# Side-chain requirements of a nanobody designed against recombination endonuclease VII

The target is recombination endonuclease VII from Streptomycetaceae, possibly a single domain of the protein. The site considered here combines two helical segments, one near the C terminus, with neighbouring loops.

Target sequence: MTVEAQVEQRLREALPPACHFWPYLRAVPLPDQDPVELLVEWQAGRCAACGHPHHQDVVVDHAHESGLVRGLLCAVCNNAEGIAPPRHPRWFRYRTLPPTVILGIQITYGKAVRKRLDQLLADAQQPSAPR

Starting nanobody (VHH): QVQLVESGGGSVQPGGSLRLSCVVSGYTFSDLAVGWFRQVPGKGLEWVSGIYVIVSVPYYADSVKGRFTISQDNAKNTVYLQMNSLKPEDTAMYYCAARPLFSGSGLRYQYWGKGTQVTVSS

Backbone model:
């Protein structure tokens, strides 16, 4: 690995997760909107950390201590978050300011969240043409 | 009233290319997710591709990934589907559909165009 490549890698690792660069909310949110739907719409099918589209292949990430959902991550980023040291710059920033905190919502981790997420993603891809 | 008008369909030989257009009116373009669906005669609709307009984030069905590209032109309120390396199984009526973001009604597409025919044959 060249010196330039090592510097570039360190810069990427020091950057906040991709979700810290996204607009907070540009559309006017509806009152009492389902917080899972809000999270999915705001993330727009992207992994909160790397920013790449993964849609149906997202993992529901949660804080172990609180049992609250943090955001949706791709499998690679979810694994990287899980093995990262506590003070890793990128993952510390993610854990401190994840999508649910950015959005000001609370989602309790559990079976209901996964079921709701799967339903929302299926609805987005389930066709219904006008007659 | 929200209107979606597709164009750009036609006949092409296998391996050819076409670009579909979907012009959107009657709604703030950046507040929409826009998708492409297709229907083979005698079969149900199949989701092909979608785009979140506000952030220009595209996504694709596995069957078209690498061959099709969805894009947008915000100045023209238009979404495109560039279809390359076309195969006979891509023959279908192609529909543009849209849904408002953050609507609270789930992620179902609410507005539909009338479709444009794509035929891939020798």
């Amino acid at each position: 690995m060249t010196v330039e490549a090592q510097v570039e890698q360190r810069l990427r690792e020091a950057l906040p997760p991709a979700c810290h660069f996204w607009p907070y909310l540009r559309a006017v949110p509806l009152p009492d909107q389902d917080p899972v739907e809000l999270l999915v719409e705001w993330q727009a099918g992207r992994c909160a950390a790397c920013g790449h589209p993964h849609h149906q292949d997202v993992v529901v990430d949660h804080a172990h201590e609180s049992g609250l959902v943090r955001g949706l991550l791709c499998a690679v980023c979810n694994n990287a978050e899980g093995i990262a040291p506590p003070r890793h710059p990128r993952w510390f920033r993610y854990r401190t300011l994840p999508p649910t905190v950015i959005l000001g919502i609370q989602i309790t981790y559990g079976k209901a969240v996964r079921k709701r997420l799967d339903q929302l993603l299926a609805d987005a891809q389930q066709p219904s043409a006008p007659r | 009233q929200v209107q979606l008008v597709e164009s750009g369909g036609g006949s092409v030989q296998p391996g050819g290319s076409l670009r579909l257009s979907c012009v959107v009116s009657g709604y703030t373009f950046s507040d929409l997710a826009v998708g492409w669906f297709r229907q083979v005669p005698g079969k149900g609709l199949e989701w092909v591709s979608g785009i979140y307009v506000i952030v220009s984030v595209p996504y694709y069905a596995d069957s078209v990934k690498g061959r099709f590209t969805i894009s947008q032109d915000n100045a023209k309120n238009t979404v495109y589907l560039q279809m390359n390396s076309l195969k006979p199984e891509d023959t279908a009526m192609y529909y543009c559909a849209a849904r408002p973001l953050f609507s609270g009604s789930g992620l179902r597409y609410q507005y539909w165009g009338k479709g444009t025919q794509v035929t891939v044959s020798s």

Residues are numbered sequentially along each chain, without an antibody numbering scheme. All structures and binding outcomes here are computed predictions rather than measurements. Each round alters the template, meaning the best nanobody so far.

## 1. Position 102

The change is F to R at position 102, in CDR3, and predicted engagement of the target wanes. F102 lies against target L25, A27, L38, E41 and W42, and its backbone hydrogen-bonds to E41. With arginine the nanobody docks differently, and R102 only grazes target V101 and G104. The largely hydrophobic patch probably accommodates a charged side chain poorly. The template stands.

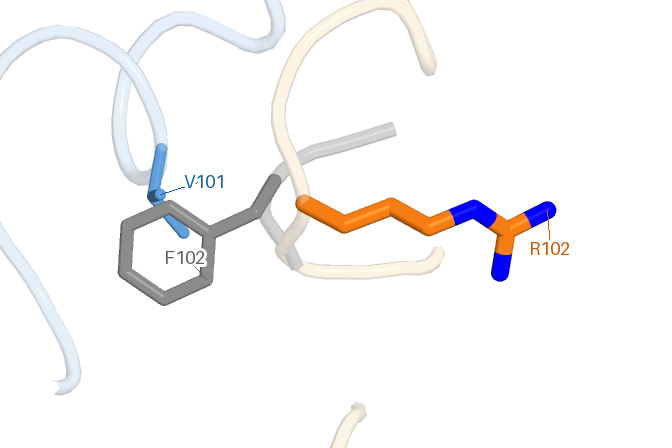
F to R at position 102 near target V101, with the old binder laid onto the variant's pose (old side chain gray, new orange, target residues blue). Only one of the repeated predictions is pictured each time, with dashes for its possible hydrogen bonds; the discussion ignores those that don't recur across predictions.

## 2. Positions 52 and 105

Per the model, Y to I at position 52 (CDR2) with S to G at position 105 (CDR3) probably impairs recognition severely. In the template, Y52 rests on target A44 and S105 brushes target E37; the variant has no reliable placement. Either the lost aromatic ring or a more flexible CDR3 could be responsible, and neither change is kept.

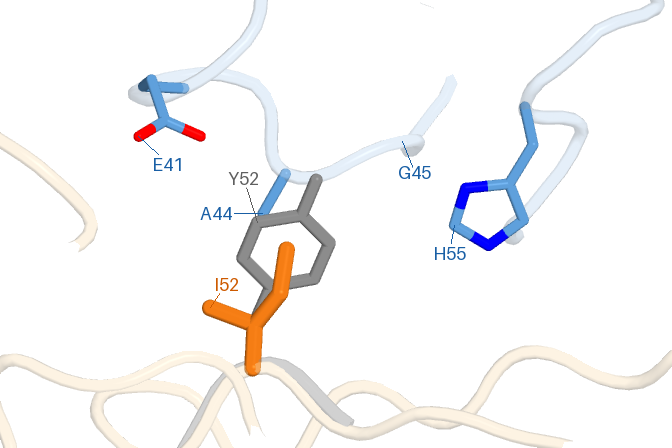
Y to I at position 52, overlaid on the template's pose beside target E41, A44, G45 and H55.

## 3. Position 109

The variant with Y to E at position 109, in CDR3, is predicted to bind far less avidly than the template. Y109 makes only marginal contact with target A124, yet the variant cannot be docked with confidence and is discarded. So small a contact hardly explains the loss, although repulsion from nearby target D123 might.

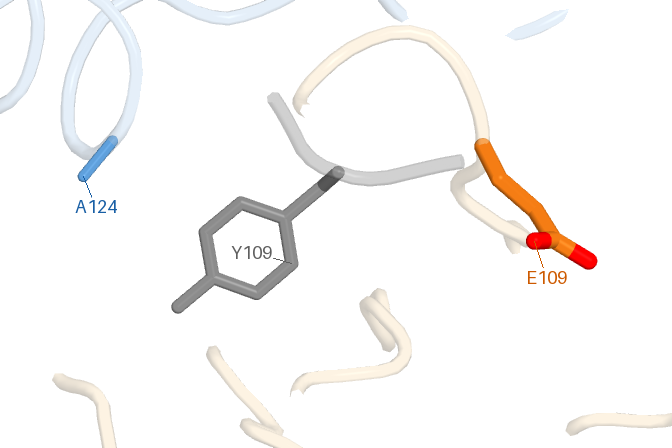
Y to E at position 109, overlaid on the template's pose beside target A124.

## 4. Positions 31 and 109

With D to N at position 31 (CDR1) and Y to P at position 109, predicted engagement intensifies. Neither residue at 31 holds a steady contact, whereas P109 exchanges the glancing contact with target A124 for packing against target P127. Proline may supply a compact nonpolar surface and stiffen CDR3, but its effect is not separated from that of N31. Both changes enter the template.

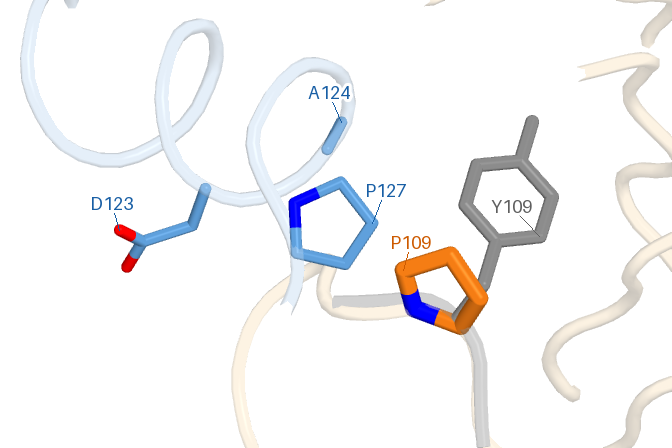
Y to P at position 109, with target D123, A124 and P127.

## 5. Position 104

According to the model, G to E at position 104, in CDR3, probably weakens recognition greatly. The backbone of G104 hydrogen-bonds to target E37, and the variant finds no dependable pose. A second carboxylate beside E37 would be unfavourable, and any side chain may crowd this part of the loop. Glycine stays.

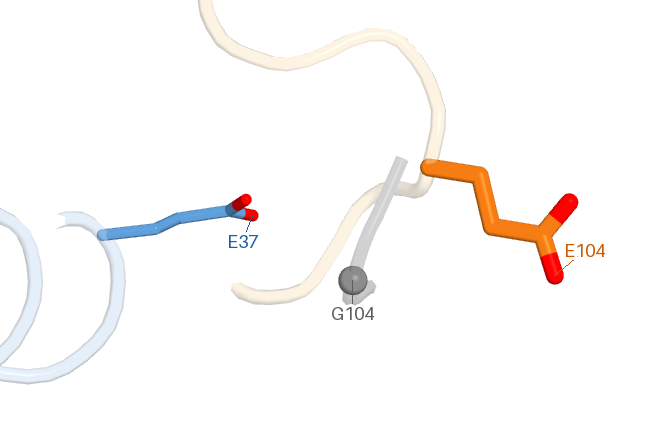
G to E at position 104, overlaid on the template's pose beside target E37.

## 6. Positions 102 and 106

The variant with F to V at position 102 and G to D at position 106, both in CDR3, is expected to bind much less avidly than the template. No convincing complex emerges, and both changes are dropped. Valine is probably too short to cover target L25, L38 and W42, while aspartate brings negative charge to where the G106 backbone bonds with target E37. Either could suffice.

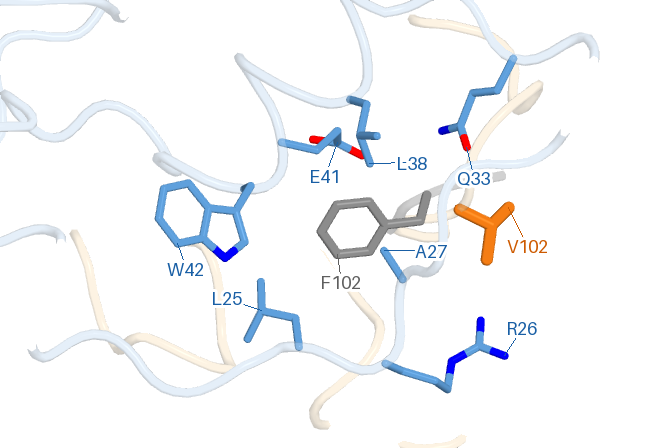
F to V at position 102, overlaid on the template's pose among target L25, L38, E41 and W42.

## 7. Positions 59 and 105

With Y to L at position 59 (CDR2) and S to R at position 105, modelled engagement strengthens. Y59 contacts only target H55, whereas L59 also reaches target G45 and P53. R105 forms a backbone hydrogen bond to target E37, which serine merely skims, and its positive charge may suit this acidic neighbourhood. The two changes are carried forward together, their separate contributions unresolved.

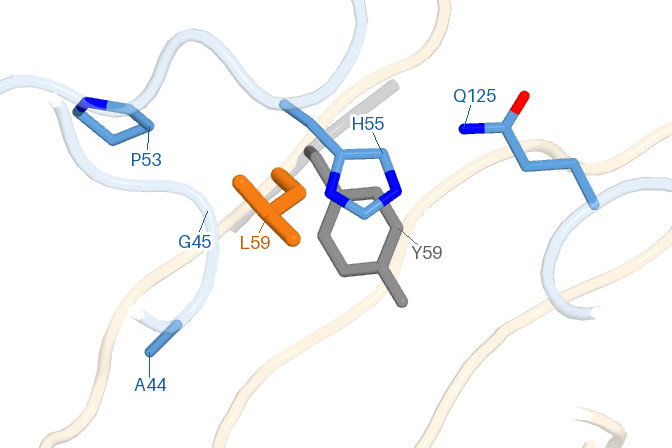
Y to L at position 59, with target G45, P53 and H55.

## 8. Positions 54 and 104

Per the model, I to F at position 54 (CDR2) with G to Y at position 104 probably damages recognition heavily. Template I54 leans on target L25 and G104 bonds to target E37, but the bulkier variant has no trustworthy pose and is set aside. Since variants with both an acidic and a neutral replacement of G104 fare badly, space or backbone geometry may be the constraint, although F54 could also be at fault.

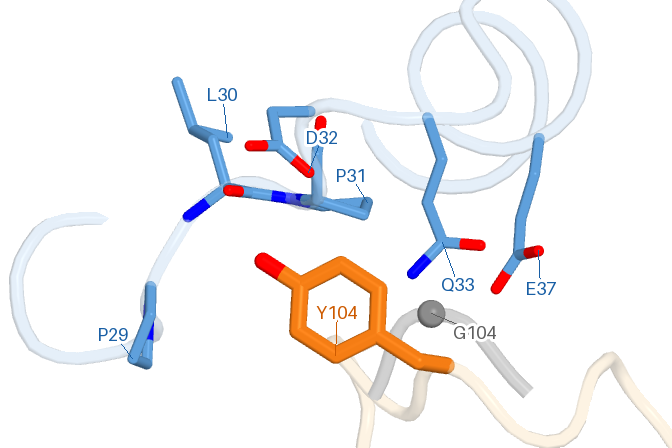
G to Y at position 104, overlaid on the template's pose near target P29 to Q33 and E37.

## 9. Positions 53 and 59

The variant with V to P at position 53 and L to Y at position 59, both in CDR2, is expected to bind less avidly than the template. Position 53 has no lasting contact in either form. The restored Y59 keeps target H55 but loses target G45 and P53, while binder V55 gains contact with target R46. This is consistent with a preference for leucine, though proline may also distort the loop. The template is retained.

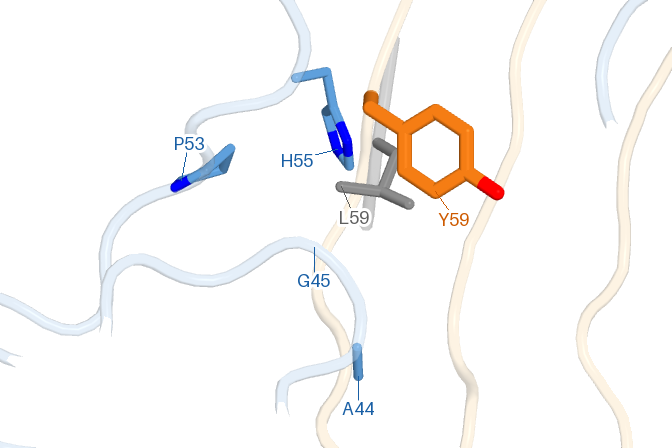
L to Y at position 59, with target A44, G45, P53 and H55.

## 10. Positions 54 and 107

With I to V at position 54 and L to V at position 107 (CDR3), predicted engagement falls sharply. I54 meets target L25, and L107 bridges the two helical segments through target E41, L120 and A124. The variant cannot be placed reliably, which suggests that hydrophobicity without reach is insufficient at one or both positions. Neither valine is adopted.

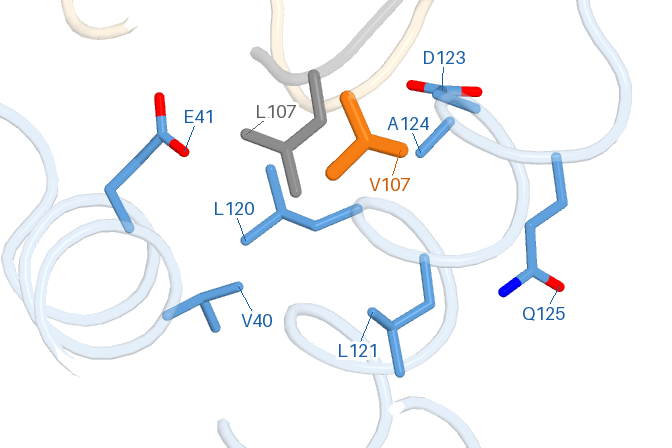
L to V at position 107, overlaid on the template's pose among target V40, E41, L120 and A124.

## 11. Positions 58 and 102

The model indicates that P to I at position 58 (CDR2) with F to V at position 102 probably impairs recognition severely. The nanobody shifts pose: position 58 loses its faint contact with target P53, and V102 sits against target Q106, away from the patch around target W42. The missing ring is again a plausible cause, though valine is not tested alone. The template stands.

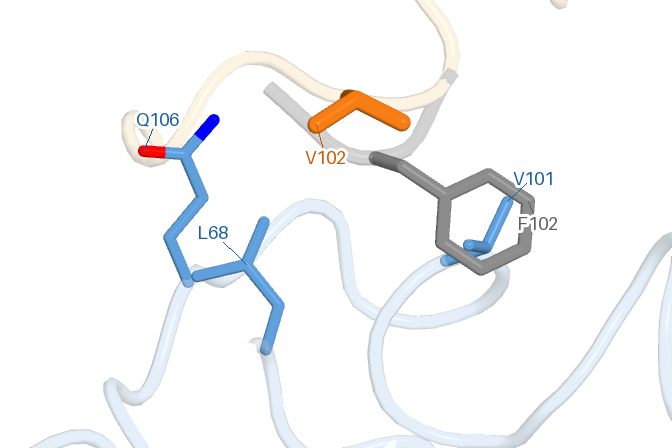
F to V at position 102 near target L68, V101 and Q106, with the old binder laid onto the variant's pose.

## 12. Position 33

The variant with A to F at position 33, in CDR1, is predicted to bind more avidly than the template. Neither residue touches the target consistently, so contacts do not explain the gain. The ring might brace the neighbouring binder loops. F33 joins the template.

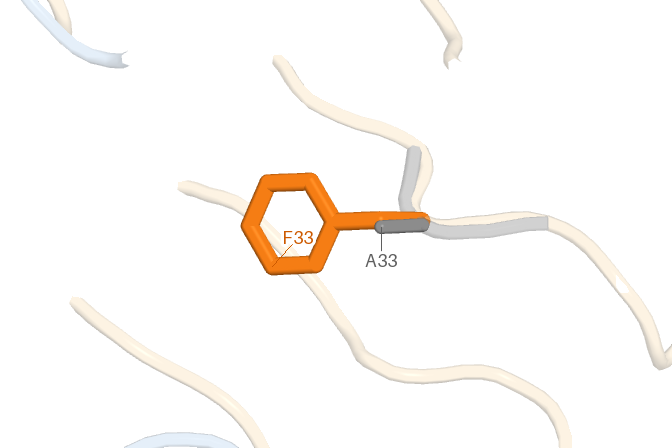
A to F at position 33, with no target residue close enough to draw.

## 13. Positions 52 and 102

With Y to Q at position 52 and F to L at position 102, computed engagement drops steeply. In this template, Y52 hydrogen-bonds to target E41 as well as resting on A44, and F102 occupies its usual patch. Glutamine remains polar and leucine hydrophobic, yet no credible pose results, suggesting that at least one flat aromatic ring matters. Both rings are kept.

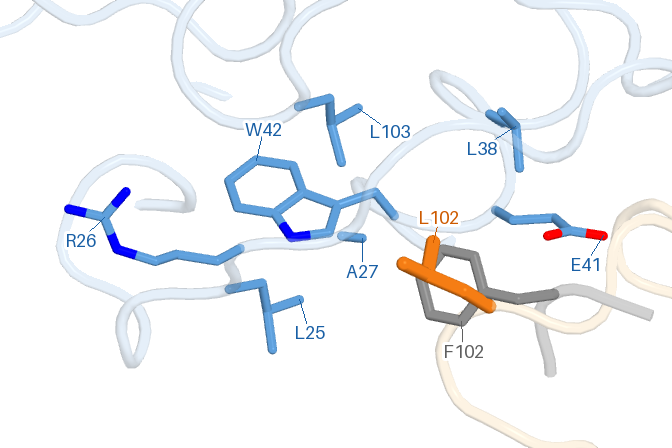
F to L at position 102, with target L25, L38, E41 and W42.

## 14. Positions 102 and 108

Per the model, F to Y at position 102 with R to G at position 108 (CDR3) probably impairs recognition. Y102 preserves most contacts and adds a hydrogen bond to the backbone of target W42, but loses target L25. G108 forfeits arginine's salt bridge to target D123 and its packing against D123 and P127, while binder L107 trades target A124 for V40. The lost ion pair may contribute, as may the added hydroxyl. Neither change is retained.

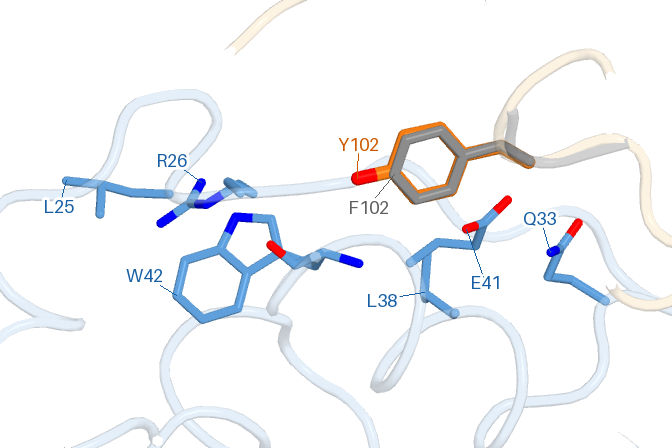
F to Y at position 102, with target L25, L38, E41 and W42.

## 15. Position 59

The variant with L to W at position 59 is predicted to bind less avidly than the template. L59 here contacts only target H55; tryptophan adds target A44 and G45, including a hydrogen bond to the A44 backbone. These extra contacts do not account for the decline, though a large ring may fit awkwardly, as tyrosine also may. Leucine stays.

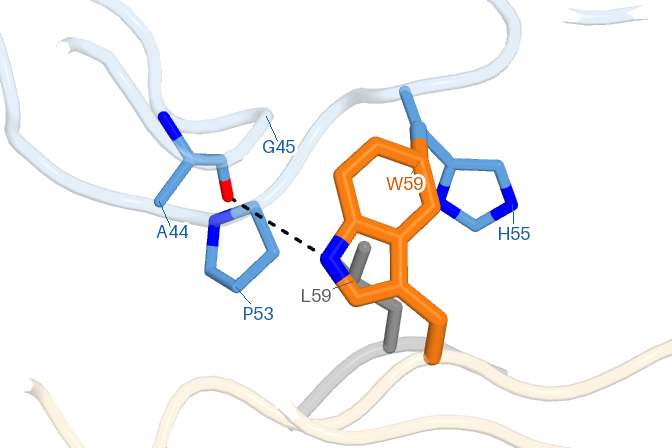
L to W at position 59, with target A44, G45, P53 and H55.

## The resulting design and what the target favours

The best design is the template from round 12, predicted to bind far better than the starting nanobody. It carries N31, F33, L59, R105 and P109.

Final sequence: QVQLVESGGGSVQPGGSLRLSCVVSGYTFSNLFVGWFRQVPGKGLEWVSGIYVIVSVPLYADSVKGRFTISQDNAKNTVYLQMNSLKPEDTAMYYCAARPLFSGRGLRPQYWGKGTQVTVSS

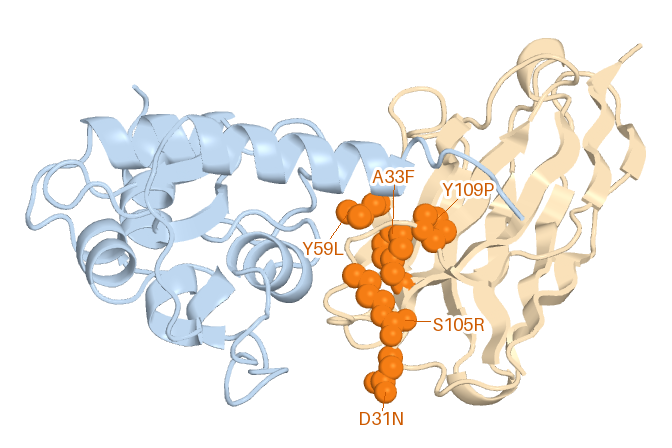
The final complex, with the target pale blue, the binder pale orange and side chains that differ from the start as orange spheres.

The predictions favour an interface centred on CDR3: phenylalanine at 102 against target L25, L38, E41 and W42, leucine at 107 between the helices, and glycines at 104 and 106 with backbones bonded to target E37. Binder R99 and R108 pair with target E41 and D123, respectively. In CDR2, the predictions favour tyrosine at 52, isoleucine at 54 and leucine over an aromatic residue at 59. Binder P109 and framework F37, L45, W47 and W112 offer nonpolar surfaces to the target's C-terminal stretch, while F33 appears to help indirectly.

The same predictions argue against acidic residues near target E37 or D123, side chains at binder position 104, and smaller residues at the main packing positions, although several of these inferences rest on paired changes.